A phenylalanine sits in a loop just past a lysine-rich helix, offering a flat, oily ring among charged neighbours. It belongs to the target of this study, an OmpA family protein from Fibrobacter, and the binder was a nanobody. All structures and outcomes here were computed, and none was tested experimentally.

Target sequence: MRVGRDFKGGLYSVVVTDSVITLRSNAFEQGSACLNPSVKKALKQIAPILAKKMKDFPNISVQFEGHTDAASVMGISTDVSKNCAVYDDNYSLSAGRAREARKALLNTVKGDKSISRRISVVGYGPDHLKNPHNPRADENRRVEIRLVARDAF

Starting nanobody: QVQLVESGGGLVQAGGSLRLSCAASGFISRNSATHWYRQAPGKEREWVAAISRSGGYTHYADSVKGRFTISRDNAKNTVYLQMNSLKPEDTAVYYCNVKNMLSILETDDYWGQGTQVTVSS

Folding the sequences together gives this model.
């Protein structure tokens, strides 16, 4: 079967396709890097699937990729307890969101360094718009979780 | 649909060698890997070895490392398992399996019907 199905944990904020898991903008509390609790739960359900892939394929890594739209961040965060990250631009905001998603996913595989060491975070800010024709569209604000191979398959 | 056919099994004395083949037909994604599994009577199926689609990555179970070698010939769409220094504990049905390495929801998990390997003491 090549056609994946959307993961619909009841919220439409997490979309699972064949090659990528997407946390849409509504996966995060407004104006922050904090994840909604239902999204944390969905990530815990996804974690065993990714862990099995990584054990079956030791050269596979997982990358959490944060993205924003083209709008400037309206302020800074210096208070992790309020916004779940410290950030002052779209790059640090997107990295903070990706990192929070990674943390939530890793709760299920806590203590397995062979897996956690192969899960990386990157904040792309607005550099990789999903819809470049509408740089402020909601779909640009997302975290993408992707399997990456270390060699040429 | 992908079809996998194993061959090369048989009866061999301990210390001997066999080479198993897994010939594939149909489309196989460039992101797929081929695995060998084995199952002895009354035991759970266990993983033996893996090779990437390109052949650039190989991995082995500890119980066979140094004795078994997995390889592939992409022109023939065939994966091989060279089994040397065979032991009676290696007696099992050997199965070829193809999985997509980068698919999250992928159900492309294809199995052959298996080939019997019997190692006599």
């Amino acid at each position: 079967m090549r056609v994946g199905r959307d993961f619909k944990g009841g919220l439409y904020s997490v979309v699972v396709t064949d090659s990528v898991i997407t946390l849409r903008s509504n996966a995060f509390e407004q104006g922050s890097a904090c994840l909604n609790p239902s999204v944390k739960k969905a990530l815990k359900q996804i974690a065993p699937i990714l862990a099995k892939k990584m054990k079956d394929f030791p050269n596979i890594s997982v990358q959490f990729e944060g993205h924003t739209d083209a709008a400037s961040v309206m302020g800074i965060s210096t208070d992790v307890s309020k916004n779940c990250a410290v950030y002052d631009d779209n790059y640090s905001l997107s990295a903070g969101r990706a990192r929070e998603a990674r943390k939530a996913l890793l709760n299920t595989v806590k203590g397995d360094k062979s897996i956690s060491r192969r899960i990386s975070v990157v904040g792309y800010g607005p550099d990789h718009l999903k819809n470049p024709h509408n740089p402020r569209a909601d779909e640009n604000r997302r975290v993408e979780i992707r399997l990456v191979a270390r060699d040429a398959f | 649909q992908v079809q996998l056919v194993e061959s090369g099994g048989g009866l061999v004395q301990a210390g001997g060698s066999l080479r198993l083949s897994c010939a594939a037909s149909g489309f196989i994604s460039r992101n797929s890997a081929t695995h060998w599994y084995r199952q002895a009577p009354g035991k759970e199926r266990e993983w033996v070895a893996a090779i990437s689609r390109s052949g650039g990555y190989t991995h082995y179970a500890d119980s066979v490392k140094g004795r078994f070698t997995i390889s592939r010939d992409n022109a023939k769409n065939t994966v091989y398992l060279q089994m040397n220094s065979l032991k009676p504990e290696d007696t099992a049905v050997y199965y070829c399996n193809v999985k997509n390495m980068l698919s999250i929801l992928e159900t492309d998990d294809y199995w052959g019907q298996g080939t019997q390997v019997t190692v006599s003491s």

Residues are numbered sequentially along each chain, without an antibody numbering scheme. At the start, the nanobody's CDR3 loop lay against target Asp18, Lys53, Phe57 and Leu147, while CDR2 met target Pro58, Asn59 and Phe153. Every substitution was made in the nanobody, on the best version so far, called the working design.

## Design 1

Ser54Pro + Tyr57Ser + Leu105Asn pushed predicted binding downward. In CDR2, Ser54 had grazed target Phe153 and Tyr57 had rested on target Pro58 and Asn59, while CDR3's Leu105 lay against target Arg5. The variant had no reliable pose, so the loss of ring and hydrocarbon surface is only a possible explanation.

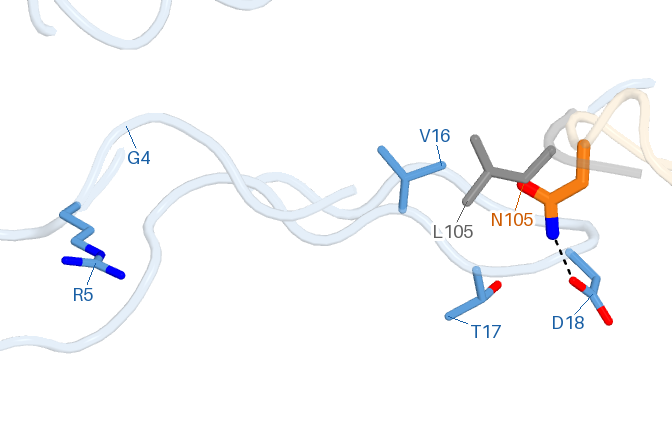
Leu105Asn near target Arg5 and Asp18, with the old side chain gray, the new one orange and target residues blue. Here and below, any dashes link polar atoms that lie close in one sampled model; the description keeps to bonds found in a majority of the models.

## Design 2

With Lys99Trp + Leu102Tyr in CDR3, the binder was predicted to bind less readily. Lys99 had leaned on target Phe57, and Leu102 on target Leu147 and Val148. Bulky rings may have crowded these spots, but the model could not place the variant with confidence.

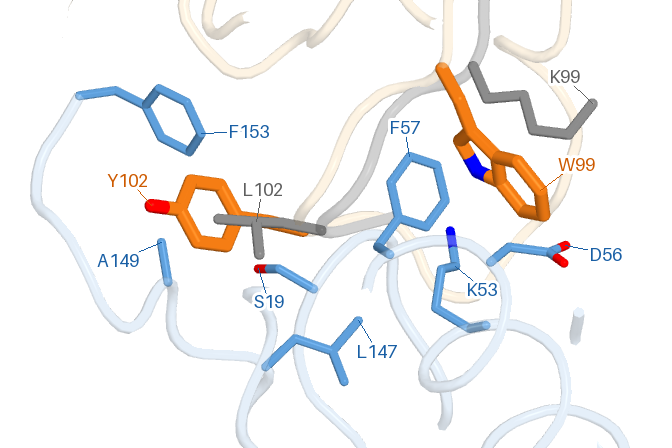
Lys99Trp + Leu102Tyr with target Phe57 and Leu147.

## Design 3

The change was Tyr57Phe + Asp109Thr, and the modelled hold on the target tightened. Without its hydroxyl, the CDR2 ring left target Pro58 and only brushed target Asn59. Position 109 in CDR3 made no lasting contact before or after. These contacts do not explain the gain, but the pair became part of the working design.

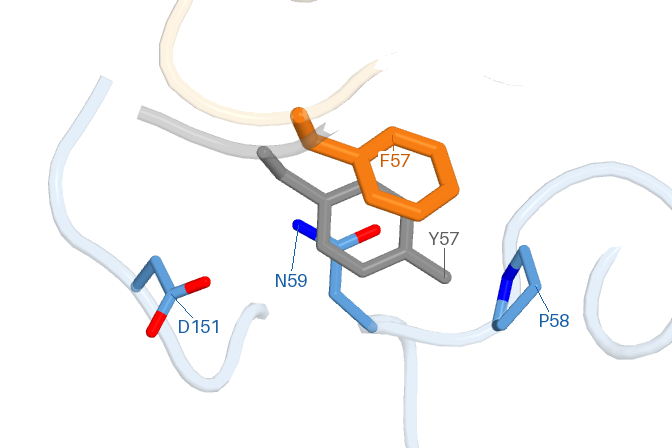
Tyr57Phe beside target Pro58, Asn59 and Asp151.

## Design 4

Phe57Trp + Ser103Phe + Thr107Met drove predicted binding sharply upward. The larger ring of Trp57 spread across target Pro58, Asn59, Arg150 and Asp151, plausibly a better cover for that loop. In CDR3, Phe103 traded a hydrogen bond to target Asp18 for packing. Met107 left the same aspartate for target Lys52, Asp56 and Phe57.

The whole pose shifted too. Binder Ala33 now met target Phe57, and binder His35 moved off that ring to hydrogen-bond with the backbone of target Asp56. All three substitutions were carried forward.

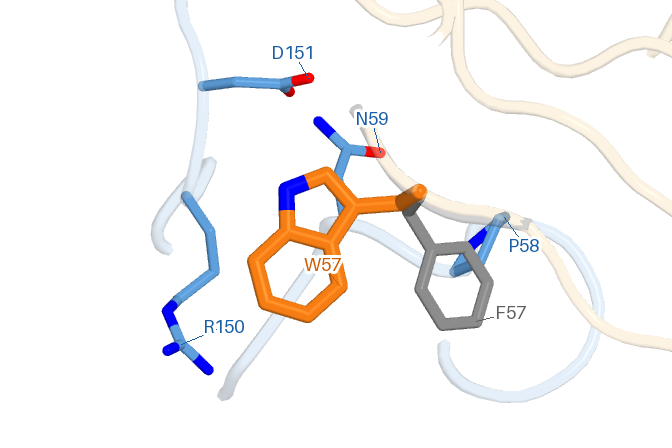
Phe57Trp with target Pro58, Asn59, Arg150 and Asp151, the earlier binder overlaid on the new pose.

## Design 5

Given Ser54Phe + Asn100Gly + Phe103Arg, the nanobody was expected to bind far less readily. Arg103 formed a salt bridge with target Asp18, but Phe54 could not keep the serine's hydrogen bond to target Asp151. Gly100 skimmed target Phe57 as the asparagine had, and may have made CDR3 floppier. An attractive charge pair was not enough to rescue the combination.

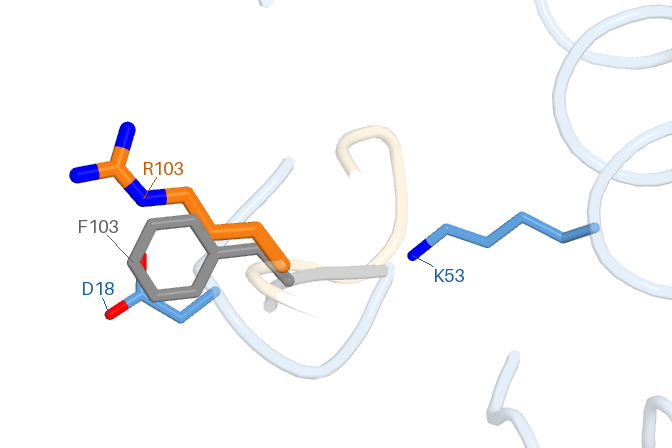
Phe103Arg next to target Asp18 and Lys53.

## Design 6

Next came Met101Val + Phe103Lys, and the computed grip was much looser, with no dependable pose. Met101 had nestled among target Lys53, Phe57, Ile60 and Leu147, and Phe103 had covered target Asp18. A short, branched valine probably cannot reach as far as methionine, though the lysine may share the blame.

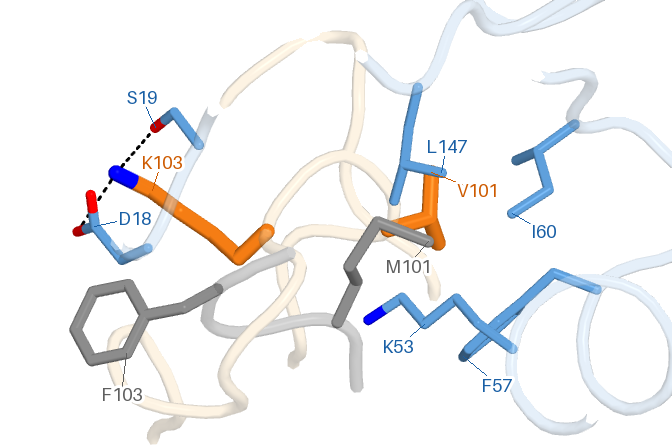
Met101Val + Phe103Lys among target Asp18, Lys53, Phe57, Ile60 and Leu147.

## Design 7

Ser32Ala + Ser52Trp + Ile104Glu sent predicted binding steeply downward and left the pose uncertain. Ser32 in CDR1 had barely reached target Phe57, and Ser52 in CDR2 had sat against target Asn59. Ile104 had packed along target Asp18 through Ile21 and against Leu147. Glutamate there would put a negative charge on a greasy patch beside an aspartate, a likely penalty, although the bulky Trp52 could also have interfered.

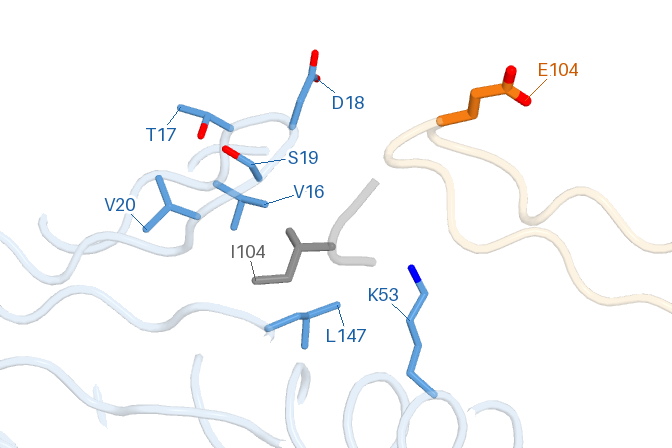
Ile104Glu near target Asp18, Val20 and Leu147, with the variant overlaid on the earlier pose.

## Design 8

Carrying Asn100Glu + Phe103Ser + Met107Thr, the binder was predicted to bind more readily. Ser103 kept both the packing on target Asp18 and the backbone hydrogen bond to target Lys53. Thr107 gave up target Lys52 and Asp56, stayed on target Phe57 and gained a hydrogen bond to target Lys53. Glu100 only grazed target Phe57, though its charge may suit the nearby lysines.

This became the working design. Positions 103 and 107 were back to their starting residues, which suggests that Trp57 was the useful part of design 4.

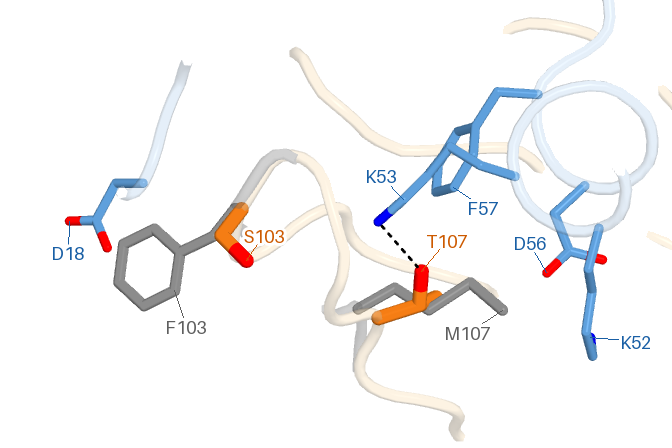
Met107Thr + Phe103Ser with target Asp18, Lys52, Lys53, Asp56 and Phe57.

## Design 9

The change to Arg53His + Ile104Trp loosened the modelled hold. His53 in CDR2 lost the arginine's contact with target Phe153. Trp104 kept the backbone hydrogen bond with target Asp18 and reached target Leu50 and Ile145, but binder Met101 came off target Leu147. The large ring may have gained its contacts at a neighbour's expense.

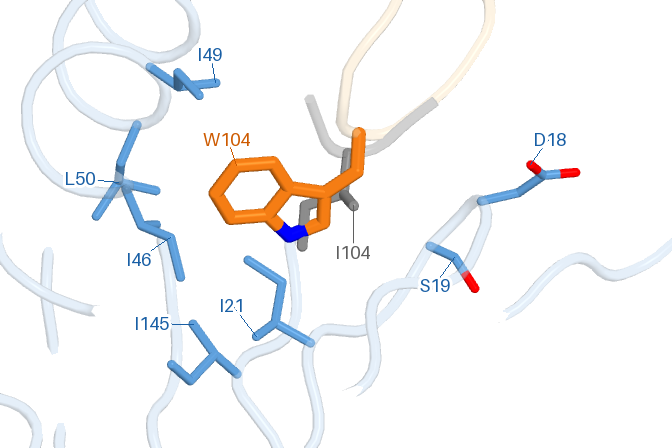
Ile104Trp among target Asp18, Ile21, Leu50 and Ile145.

## Design 10

Ser54Asp + Glu106Asp left predicted binding about where it was. Asp54 lost the hydrogen bond to target Asp151, while binder Trp57 gained one to the backbone of target Arg150, perhaps compensating. In CDR3, Asp106 bonded to target Lys53 through its backbone just as glutamate had, a contact that does not need a long side chain. Neither substitution was kept.

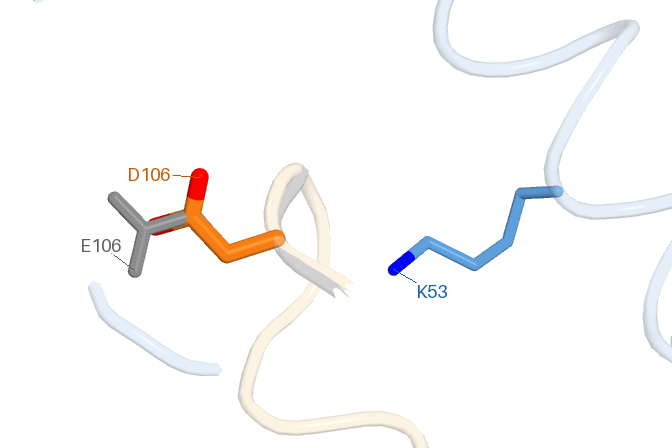
Glu106Asp beside target Lys53.

## Design 11

With Asn31Tyr + Arg53Thr + Met101Gly, the nanobody was expected to bind far less readily. Gly101 made a backbone hydrogen bond to target Lys53 but had no side chain to pack on target Phe57, Ile60 and Leu147. Thr53 lost target Phe153, and Tyr31 in CDR1 settled on target Ala149. As in design 6, removing the methionine was a likely cause, though it was not tested alone.

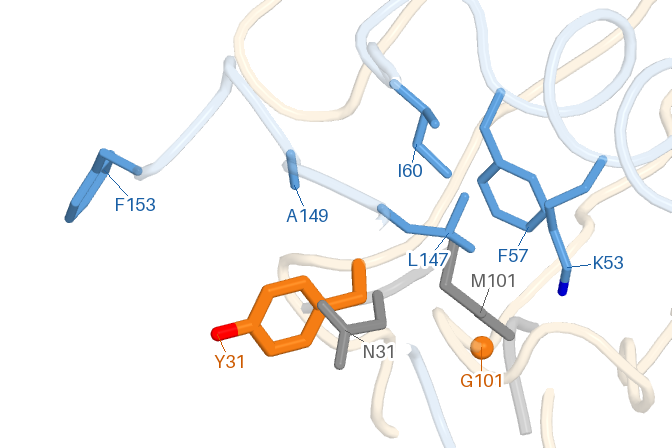
Met101Gly + Asn31Tyr with target Phe57, Ile60, Leu147 and Ala149.

## Design 12

Here the change was Arg30Glu + Asn31Met + Ser103Glu, and the computed grip slackened. In CDR1, Glu30 dropped the contact with target Phe153 and Met31 found target Ala149. Glu103 made a salt bridge with target Arg5 but also sat close to the negative target Asp18, which may have cancelled the benefit.

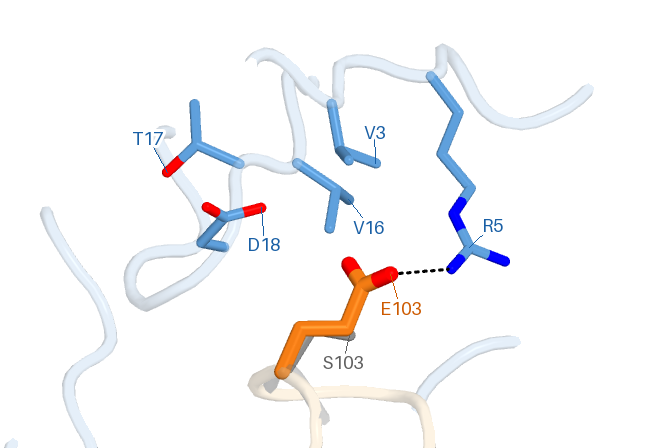
Ser103Glu with target Arg5 and Asp18.

## Design 13

Arg30Thr + Ala33Gly + Ile104Val lowered predicted binding. Each substitution shortened a side chain. Thr30 lost target Phe153, Gly33 only brushed the target Phe57 that alanine had packed against, and Val104 let go of target Val20. Binder Trp57 also slipped off target Asp151, so several small losses may have added up.

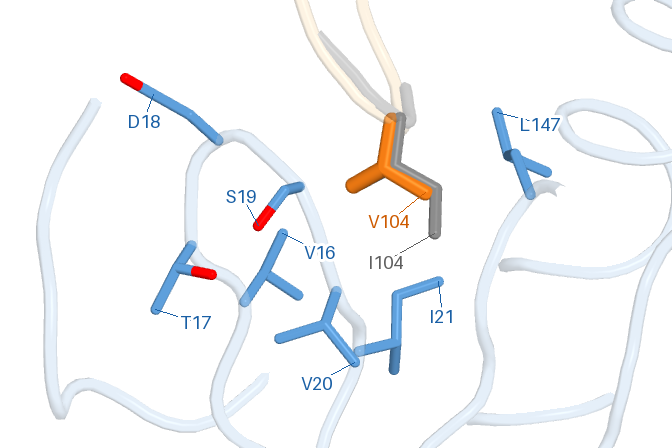
Ile104Val alongside target Asp18, Val20, Ile21 and Leu147.

## Design 14

Bearing Ile51Leu + Ser52Ile + Ile104Val, the binder was predicted to bind much as before. Val104 again lost target Val20, and Leu51 in CDR2 lost a faint touch on target Pro58. However, Ile52 extended from target Asn59 onto Phe57 and Pro58, and binder Lys99 formed a salt bridge with target Asp56. Gains and losses seemingly balanced, so valine was tolerable in this company. The working design stayed unchanged.

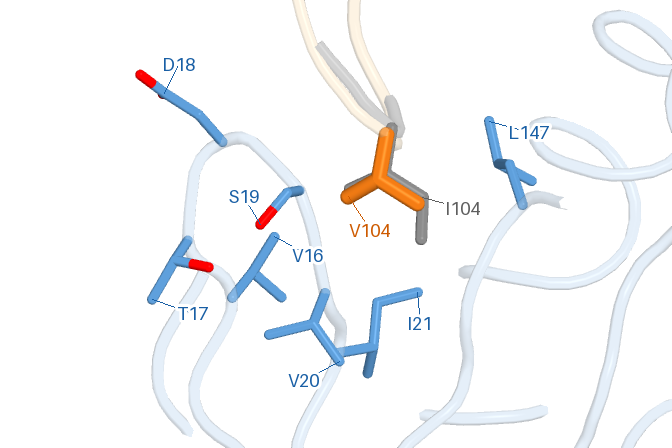
Ile104Val near target Ser19, Val20, Ile21 and Leu147.

## Design 15

The change was Arg53Tyr + Trp57Gln + Ser103Glu, and the modelled hold weakened. Gln57 stayed on target Pro58 and Asn59 and hydrogen-bonded to target Arg150, but lacked the tryptophan's packing on target Arg150 and Asp151 and its hydrogen bond to the latter. Tyr53 lost target Phe153. Glu103 again paired with target Arg5, apparently too little to offset those losses.

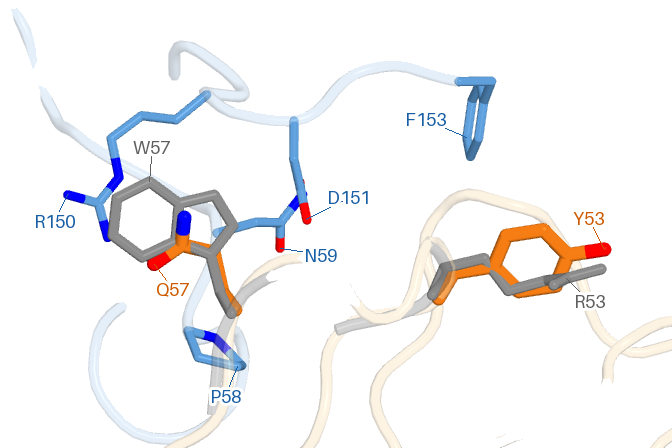
Trp57Gln + Arg53Tyr with target Pro58, Asn59, Arg150, Asp151 and Phe153.

## Design 16

Asn31Ile + Met101Leu + Ile104Phe pushed predicted binding downward. Leu101 kept target Lys53, Phe57 and Leu147 but missed target Ile60, which Ile31 now touched. Phe104 reached target Leu50 and Ile145 while giving up packing on target Asp18 and Ser19. Everything introduced was hydrophobic, so shape probably mattered as well as oiliness.

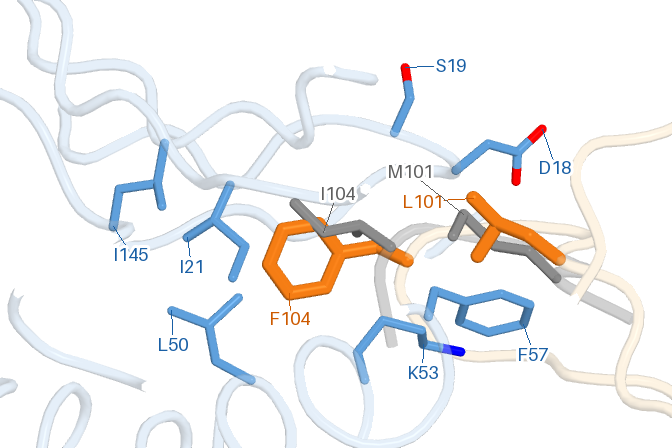
Ile104Phe + Met101Leu among target Asp18, Ile21, Leu50, Phe57 and Ile145.

## What the target wants

The best overall was design 8, which differed from the start by Tyr57Trp + Asn100Glu + Asp109Thr. It had a confidently modelled interface and far better predicted binding than the starting nanobody.

Final nanobody: QVQLVESGGGLVQAGGSLRLSCAASGFISRNSATHWYRQAPGKEREWVAAISRSGGWTHYADSVKGRFTISRDNAKNTVYLQMNSLKPEDTAVYYCNVKEMLSILETDTYWGQGTQVTVSS

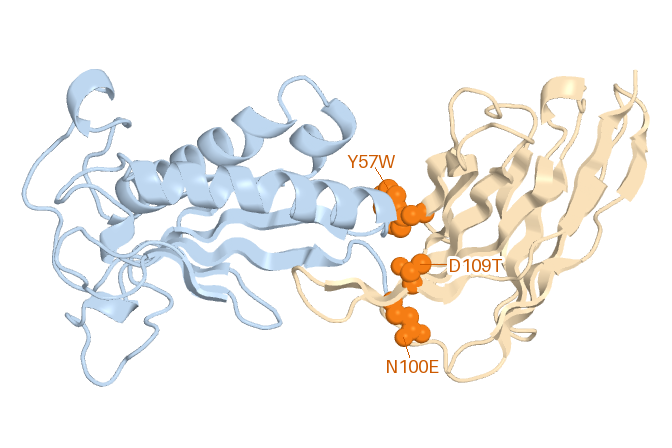
The final complex, with the target pale blue, the binder pale orange and side chains that differ from the start as orange spheres.

Because substitutions came in groups, the preferences at single positions are inferences. In CDR3, the predictions favored a long, flexible methionine at 101 against target Phe57, Ile60 and Leu147. At 104 they favored a branched aliphatic residue, preferably isoleucine, with its backbone bonded to target Asp18. Small polar residues sufficed at 103 and 107, where Ser103's backbone and Thr107 held target Lys53.

In CDR2, they favored a broad tryptophan at 57 across target Pro58, Asn59, Arg150 and Asp151, and arginine at 53 against target Phe153. In CDR1, Ala33 and His35 completed the setting around target Phe57 and Asp56.

The predictions argued against shortening Met101, placing a charge or a large ring at 104, and replacing Arg53 or Trp57. Charged residues at 103 also appeared only in designs with weaker predicted binding, even when they formed a salt bridge.